How a nanobody meets a strand surface on CyaY

What does a binder need when the surface in front of it is both greasy and polar? That is the problem posed here by the iron-sulfur cluster assembly protein CyaY from Myxococcota, a relative of frataxin. The site lies mostly on β-strands. Val37, Val49, Trp60 and Ala62 offer nonpolar surface, but Asn51 and Gln53 sit among them with groups that want hydrogen bonds, and the charged residues Asp36, Lys46, Lys47, Arg66 and Asp82 lie close by. Each binder side chain has to suit its own small neighbourhood.

The structures and the binding effects discussed here are all computed predictions; none has been measured in an experiment.

Target, CyaY (possibly one domain of it): MDESRYQALADTALRAIENLLADVDAEVVDPERAGDVLTLTFASGKKAVINTQRPTRQIWVAANARAWHFSYDEATSRWLDDKGQGIELVAQIVAIVKESAGVELRVS

The binder is a nanobody, numbered sequentially along the chain shown, as is the target.

Starting design: QVQLVESGGGLVQPGGSLRLSCAASGFTFSDYDMSWVRQAPGEGFEWVSSIDKDGNTYDGDSAKGRFTTSRDDAKNTLYLQMSNLQPEDTGVYYCATSFKVEDIWMFDSWGQGTQVTVSS

Predicted structure:
Amino acid sequence: MDESRYQALADTALRAIENLLADVDAEVVDPERAGDVLTLTFASGKKAVINTQRPTRQIWVAANARAWHFSYDEATSRWLDDKGQGIELVAQIVAIVKESAGVELRVS
Amino acid sequence: QVQLVESGGGLVQPGGSLRLSCAASGFTFSDYDMSWVRQAPGEGFEWVSSIDKDGNTYDGDSAKGRFTTSRDDAKNTLYLQMSNLQPEDTGVYYCATSFKVEDIWMFDSWGQGTQVTVSS
Repeated sequence: MDESRYQALADTALRAIENLLADVDAEVVDPERAGDVLTLTFASGKKAVINTQRPTRQIWVAANARAWHFSYDEATSRWLDDKGQGIELVAQIVAIVKESAGVELRVS
Repeated sequence: QVQLVESGGGLVQPGGSLRLSCAASGFTFSDYDMSWVRQAPGEGFEWVSSIDKDGNTYDGDSAKGRFTTSRDDAKNTLYLQMSNLQPEDTGVYYCATSFKVEDIWMFDSWGQGTQVTVSS
């Protein structure tokens, strides 16, 4: 995958996560984007970080002392975990927010 | 504009040593945590080591006992002293600006990398 296609797909993914959180009270989950890094800050002070990784063509997520690496699957047009477990990026963000803030996000 | 340029790679025999350098510009180097990450041929990326802005070092399993990470904030330079190199240490070594999320290192800006080849 060339760099410009990766950048477009990754930016679309980060924007989708931002939009998913747009109506959530910032005191519950506060999203903040600085370039290639999207940081979610929870009321506890804990953070979840979503970061684009150009050399790997991946999106990396870190939260709750765990990390995930997602690669874009062309066949399904989804960002899937690189350990073959079928974990999808947005579904993992929904799970992290539920675990960290008790909020059930509505996808679509 | 963040720029990171690695150097000091090369061909070395097993048991040998190399010192890698990473010249940084375009940002306030002393305000950033820094990391070394490597990629073996046909493999994924492996975290090697990190050094925070206070000078504390953090070593991945491959680095413990063999590699020493240091920084010179006056020269805007990150270093990796590698000793007792083995063929499995062969790969491209990148420096990166980084940050710590709990105990997980994340990487932001990357250099172009320097090739290290360990072969007899």

In its modelled complex, the third binding loop, CDR3, does most of the work. Binder residues Phe99, Val101, Ile104, Met106 and Phe107 lie against the target's strands, while Phe45 and Trp110 of the framework reach target residue Pro55. This is the first working design.

What happens when the mutant Met106Trp/Phe107Arg puts a large aromatic ring and a positive charge side by side in CDR3?

Result: the modelled interaction gets weaker, and the working design stays as it is. Before the changes, Met106 touches target residues Asn51, Trp60 and Ala62, while Phe107 lies on Trp60 and its backbone hydrogen-bonds to Gln53. The mutant gives no placement reliable enough to read new contacts from. Perhaps the added bulk and charge fit poorly in a nonpolar spot, but the pair cannot say which change matters more.

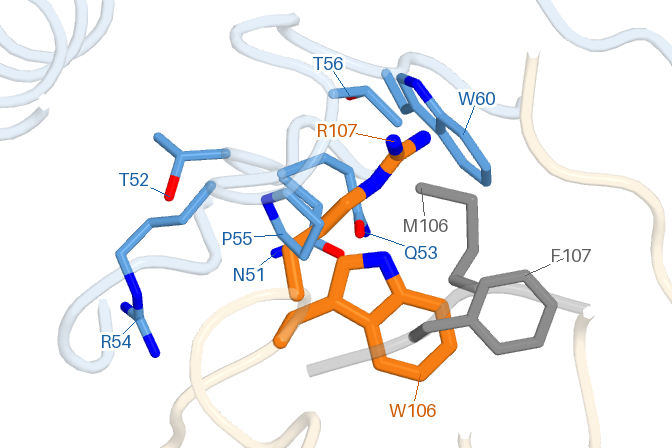
Met106Trp/Phe107Arg laid onto the earlier design's pose, with the old side chains gray, the new ones orange and target residues such as Asn51, Gln53 and Trp60 blue. Dashes in these pictures mark polar contacts in a single prediction; the text counts only contacts that most of the models share.

What if Phe107 becomes a smaller nonpolar residue and its neighbour loses a negative charge, in the mutant Phe107Val/Asp108Ser?

Result: the modelled interaction gets stronger, and both changes are carried forward. Val107 keeps its contact with the target's Trp60 and its backbone hydrogen bond to Gln53. Asp108 had sat near the target's Asp36, a like charge; Ser108 only grazes Gln53. Relief of that repulsion probably helps, though the two changes are not separated. Elsewhere, the binder's Phe45 gains contact with Gln58 and backbone hydrogen bonds to His69 and Asp82, while giving up Pro55.

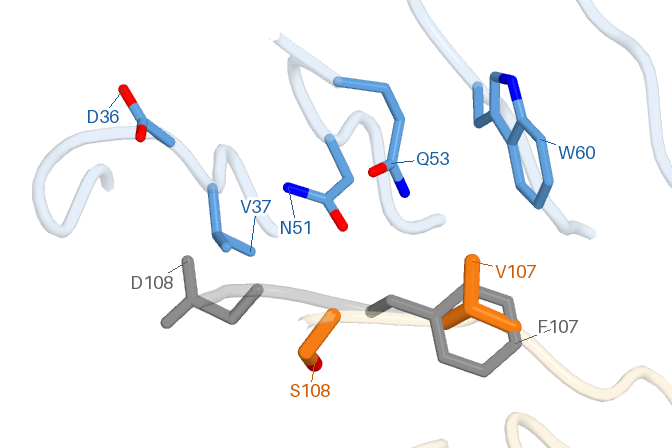
Phe107Val/Asp108Ser beside target residues Asp36, Val37, Asn51, Gln53 and Trp60.

Next, the mutant Val101Met/Glu102Ile: can this part of CDR3 take a longer nonpolar side chain, and a nonpolar one in place of a charge?

Result: the modelled interaction gets much weaker, so neither change is kept. In the working design Val101 fits against target residues Val49 and Ala62, and Glu102 lies lightly near Lys46, Lys47, Asn64 and Ala65. The mutant has no dependable pose to compare. One plausible reason is that Ile102 gives up a negative charge near two lysines, but the longer Met101 may matter as much.

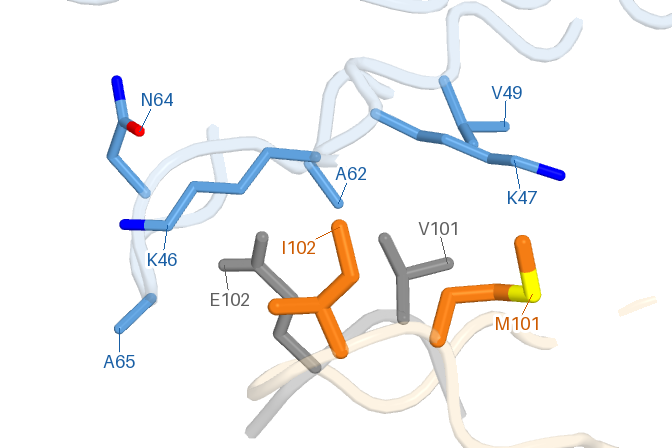
Val101Met/Glu102Ile laid onto the earlier design's pose, near target residues Lys46, Lys47, Val49, Ala62, Asn64 and Ala65.

What does the charge at position 102 contribute by itself? The mutant Glu102Gln removes it while keeping a polar side chain of similar size.

Result: the modelled interaction is essentially unchanged, and the working design keeps Glu102. The old residue has only light contact with the target's Lys46, Lys47, Asn64 and Ala65; Gln102 still brushes the two lysines. A contact this loose probably contributes little, charged or not.

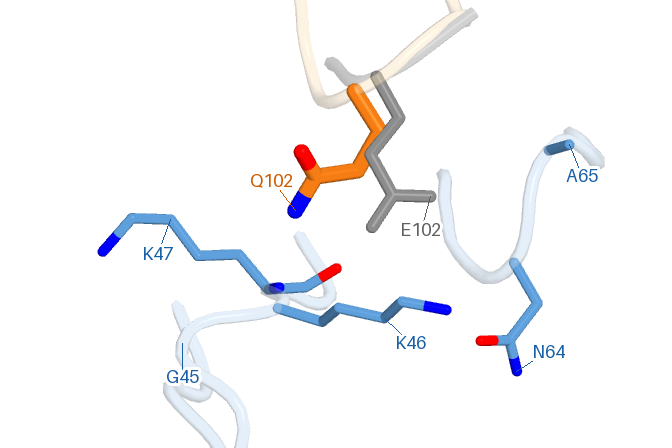
Glu102Gln near target residues Gly45, Lys46, Lys47, Asn64 and Ala65.

Can the edges of the site take more bulk? The mutant Thr57Ile/Ser108Arg changes one residue in CDR2 and one in CDR3.

Result: the modelled interaction gets weaker, and both changes are dropped. Position 57 has no lasting contact with the target before or after. Arg108, unlike the small Ser108, lies against the target's Val37, a poor partner for a charged side chain, which may be part of the cost. Phe45 also loses its contact with Gln58 and its backbone hydrogen bonds to His69 and Asp82.

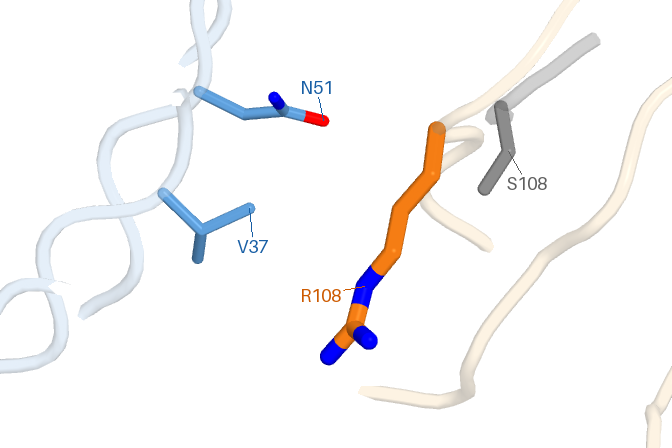
Ser108Arg, from the mutant Thr57Ile/Ser108Arg, beside target residues Val37 and Asn51.

Does a large ring at position 106 fare differently with a small polar neighbour, as in the mutant Met106Trp/Ser108Asn?

Result: the modelled interaction gets much weaker, and the working design is retained. There, Met106 lies against target residues Trp60, Val61 and Ala62, while Ser108 barely reaches Gln53. No trustworthy pose emerges for the mutant. Trp106 may simply be too bulky, a reading that also fits the earlier mutant containing it, though it has been paired with another change both times.

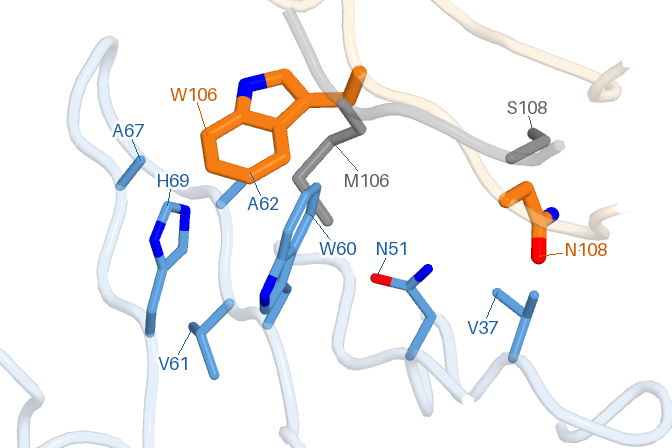
Met106Trp/Ser108Asn among target residues including Asn51, Trp60, Val61 and Ala62.

And if position 106 keeps a long, flexible side chain but gains a positive charge, in the mutant Met106Lys?

Result: the modelled interaction gets much weaker, and Met106 stays. This time a single change is responsible. Met106 touches Trp60, Val61 and Ala62 on the target, all nonpolar, and the model finds no convincing placement for the mutant. The likely reason is that a charged group is costly to bury against such neighbours.

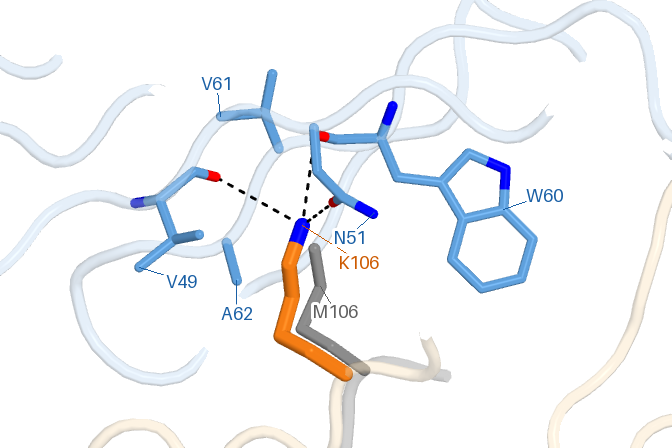
Met106Lys beside target residues Val49, Asn51, Trp60, Val61 and Ala62.

What about a negative charge at position 107, with the side chain next to it removed, as in the mutant Val107Asp/Ser108Gly?

Result: the modelled interaction gets much weaker, and neither change enters the working design. Val107 rests on the target's Trp60 and holds Gln53 through its backbone; Ser108 has only a slight contact with Gln53. The mutant's pose is too uncertain to show what replaces them. Asp107 would put a charge where a nonpolar side chain had been, a probable penalty, but the flexible Gly108 could also contribute.

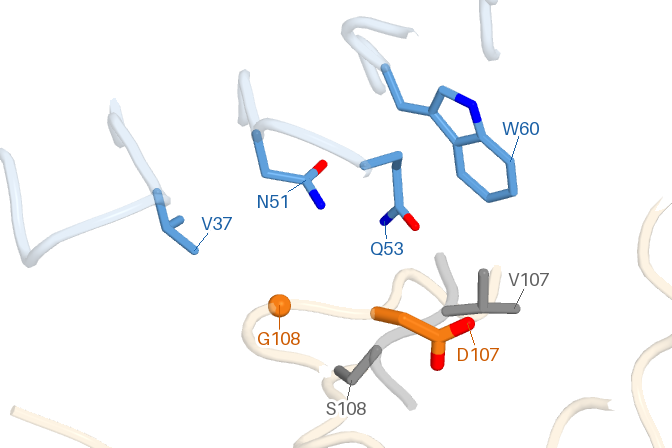
Val107Asp/Ser108Gly near target residues Val37, Asn51, Gln53 and Trp60.

Can one extra carbon matter? The mutant Asp103Glu keeps the negative charge in CDR3 but lengthens the side chain.

Result: the modelled interaction gets stronger, and Glu103 joins the working design. Yet both the old and the new residue only skim the target's Ala65. The contacts do not explain the gain.

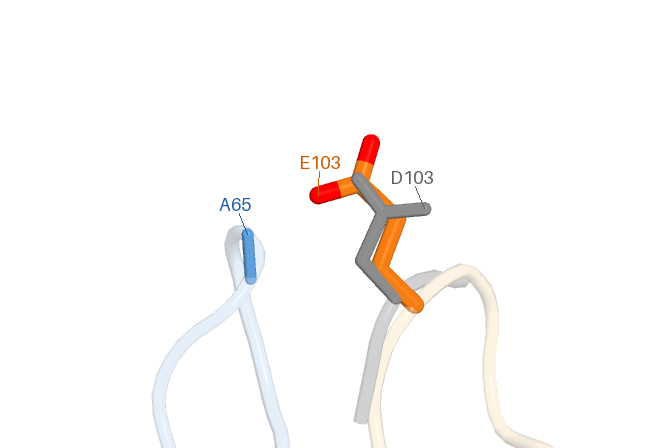
Asp103Glu beside target residue Ala65.

How much does the aromatic ring at position 99 matter? The mutant Phe99Asn replaces it with a small polar side chain.

Result: the modelled interaction gets weaker, and Phe99 is kept. Phe99 lies against the target's Val49, whereas Asn99 makes no lasting contact. The binder's Met106 also loses its touch on Val61. Asn is probably too small and too polar to replace the ring beside a valine.

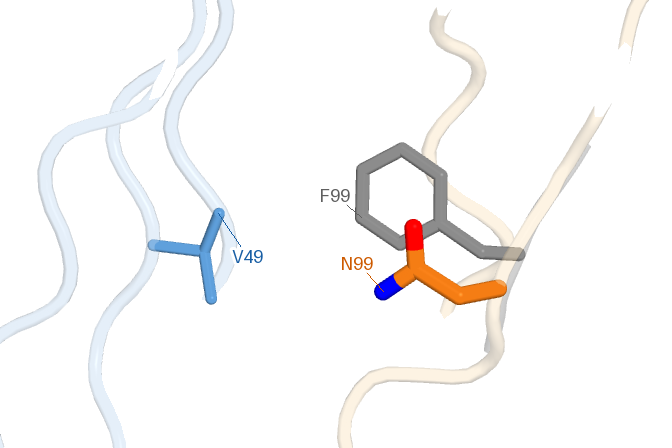
Phe99Asn beside target residue Val49.

Suppose instead the ring stays and gains a hydroxyl group, in the mutant Phe99Tyr?

Result: the modelled interaction gets stronger, and Tyr99 is carried forward. It keeps the contact with the target's Val49 and adds a hydrogen bond to Asn51. That suggests a side chain with two talents suits this spot: a nonpolar ring and a polar group.

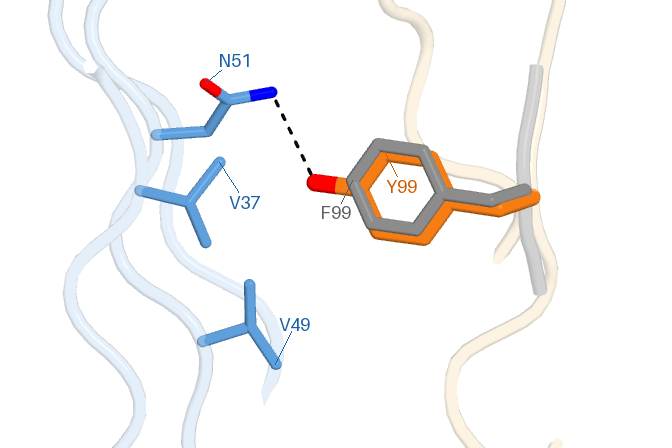
Phe99Tyr near target residues Val37, Val49 and Asn51.

With the working design altered, does the mutant Glu102Gln behave as it did before?

Result: the modelled interaction again holds about level, and Glu102 stays. The contacts do differ this time. The side chain of Glu102 now hydrogen-bonds to the backbone of the target's Ala65, and Gln102 gives that up for light contact with Lys46 and Lys47. The lost bond is presumably worth little here, or is offset.

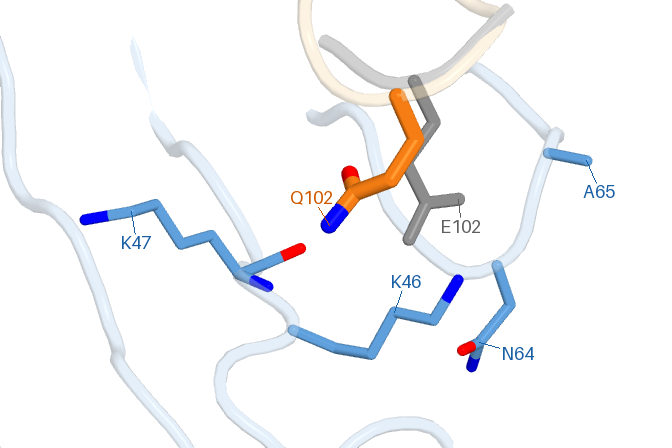
Glu102Gln near target residues Lys46, Lys47, Asn64 and Ala65.

Is the longer acid at position 103 still useful? The mutant Glu103Asp shortens it again.

Result: there is no clear difference in the modelled interaction, and Glu103 remains. Either acid only skims the target's Ala65. The earlier gain from Asp to Glu is therefore best held loosely, since reversing it costs nothing noticeable in this setting.

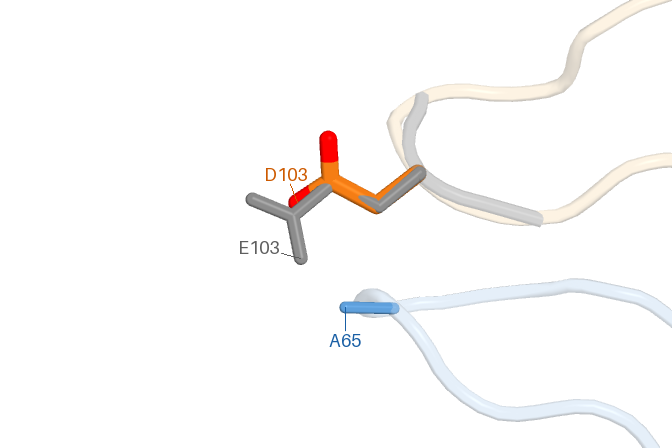
Glu103Asp beside target residue Ala65.

Can two valines each grow slightly without harm, in the mutant Val101Ile/Val107Leu?

Result: the modelled interaction gets much weaker, and both valines stay. Surprisingly, the main contacts survive: Ile101 still touches the target's Val49 and Ala62, and Leu107 still lies on Trp60, with backbone hydrogen bonds to Asn51 and Gln53. Phe45 loses Gln58, which hardly seems enough to account for so large a drop. The contacts leave this result largely unexplained.

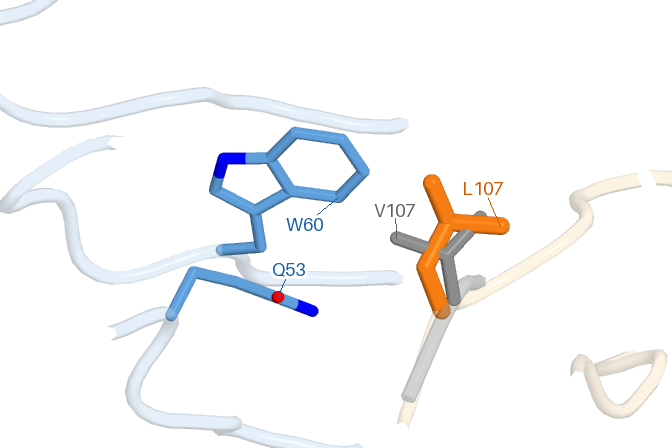
Val107Leu, from the mutant Val101Ile/Val107Leu, beside target residues Gln53 and Trp60.

What does position 101 do with a longer side chain when nothing else changes, as in the mutant Val101Met?

Result: the modelled interaction gets much weaker, and Val101 is kept. Val101 sits against Val49 and Ala62 of the target; with Met101 the model offers no pose worth interpreting. Extra length is the likely problem, since the side chain remains nonpolar.

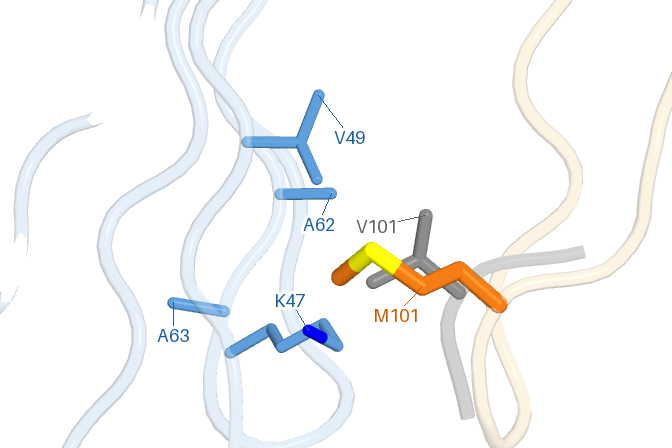
Val101Met near target residues Lys47, Val49, Ala62 and Ala63.

What if the charge at 102 goes while position 104 becomes smaller and more polar, in the mutant Glu102Gln/Ile104Thr?

Result: the modelled interaction gets stronger, and both changes are adopted. Gln102 now rests against the target's Lys46. Thr104 keeps Ala62 and Ala65 but leaves Arg66 and Ala67, which Ile104 had touched. Met106 adds contacts with Val49 and Asn51, and the backbones of the binder's Gly44 and the target's Asp82 form a hydrogen bond. Because Glu102Gln alone changes little in this same working design, the gain probably depends on Thr104, alone or in combination.

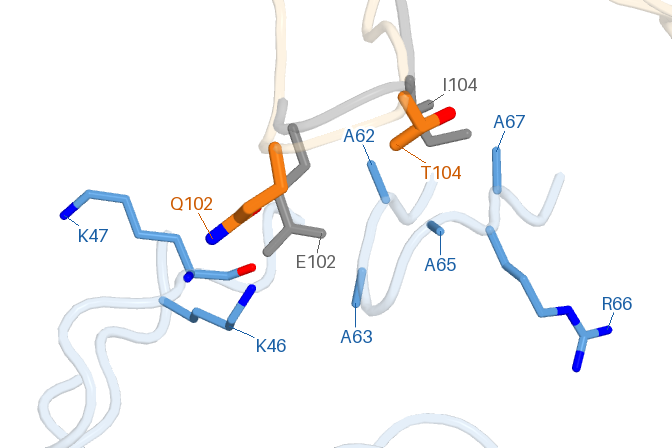
Glu102Gln/Ile104Thr near target residues Lys46, Lys47, Ala62, Ala65, Arg66 and Ala67.

The working design is now the overall best. It carries Phe99Tyr, Glu102Gln, Asp103Glu, Ile104Thr, Phe107Val and Asp108Ser, and its predicted interaction is far stronger than that of the starting design.

Final design: QVQLVESGGGLVQPGGSLRLSCAASGFTFSDYDMSWVRQAPGEGFEWVSSIDKDGNTYDGDSAKGRFTTSRDDAKNTLYLQMSNLQPEDTGVYYCATSYKVQETWMVSSWGQGTQVTVSS

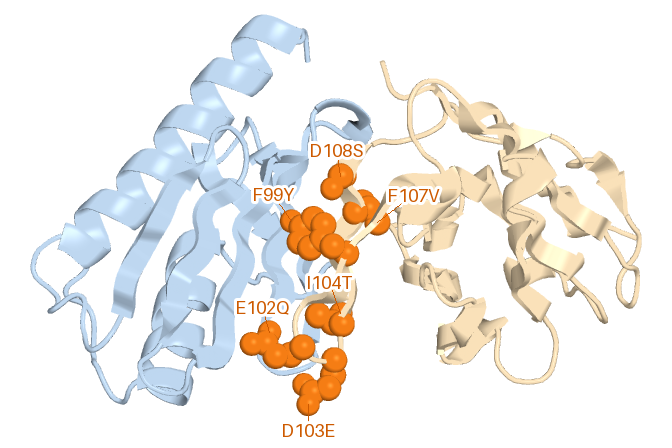
The whole final complex, with the target pale blue, the binder pale orange and the side chains that differ from the start shown as orange spheres.

So what does this target want from a binder? The predictions favor a compact nonpolar core in CDR3. Position 101 favors Val, against Val49 and Ala62; Met fails there even alone. Position 106 favors Met, near Trp60 and Val61; Lys fails alone, and Trp fails in both pairs that contain it. Position 107 favors a modest nonpolar residue such as Val on Trp60, with its backbone holding Asn51 and Gln53. Mutants with Arg, Asp or Leu there all do worse, though each carries a second change.

Around that core, the predictions favor some polarity. Position 99 wants an aromatic ring for Val49, ideally with a hydroxyl for Asn51. Thr at 104 looks better than Ile, with the doubt that it arrives alongside Gln102. Position 102 accepts Glu or Gln about equally, and at 103 the preference for Glu over Asp is uncertain. At 108, small and uncharged Ser appears sensible beside Asp36, but every change there comes with another.

In the framework, Phe45 reaches Thr56, Gln58 and Trp60, and its backbone bonds to His69, Asp82 and Lys83. Trp110 covers Pro55, Thr56 and Trp60 and hydrogen-bonds to Gln53. Neither is varied, so their contacts suggest value without testing it.

What the predictions advise against is charge in the nonpolar core and added length at position 101. They also carry a caution: a mutant can keep nearly all its contacts and still be predicted to bind much less well.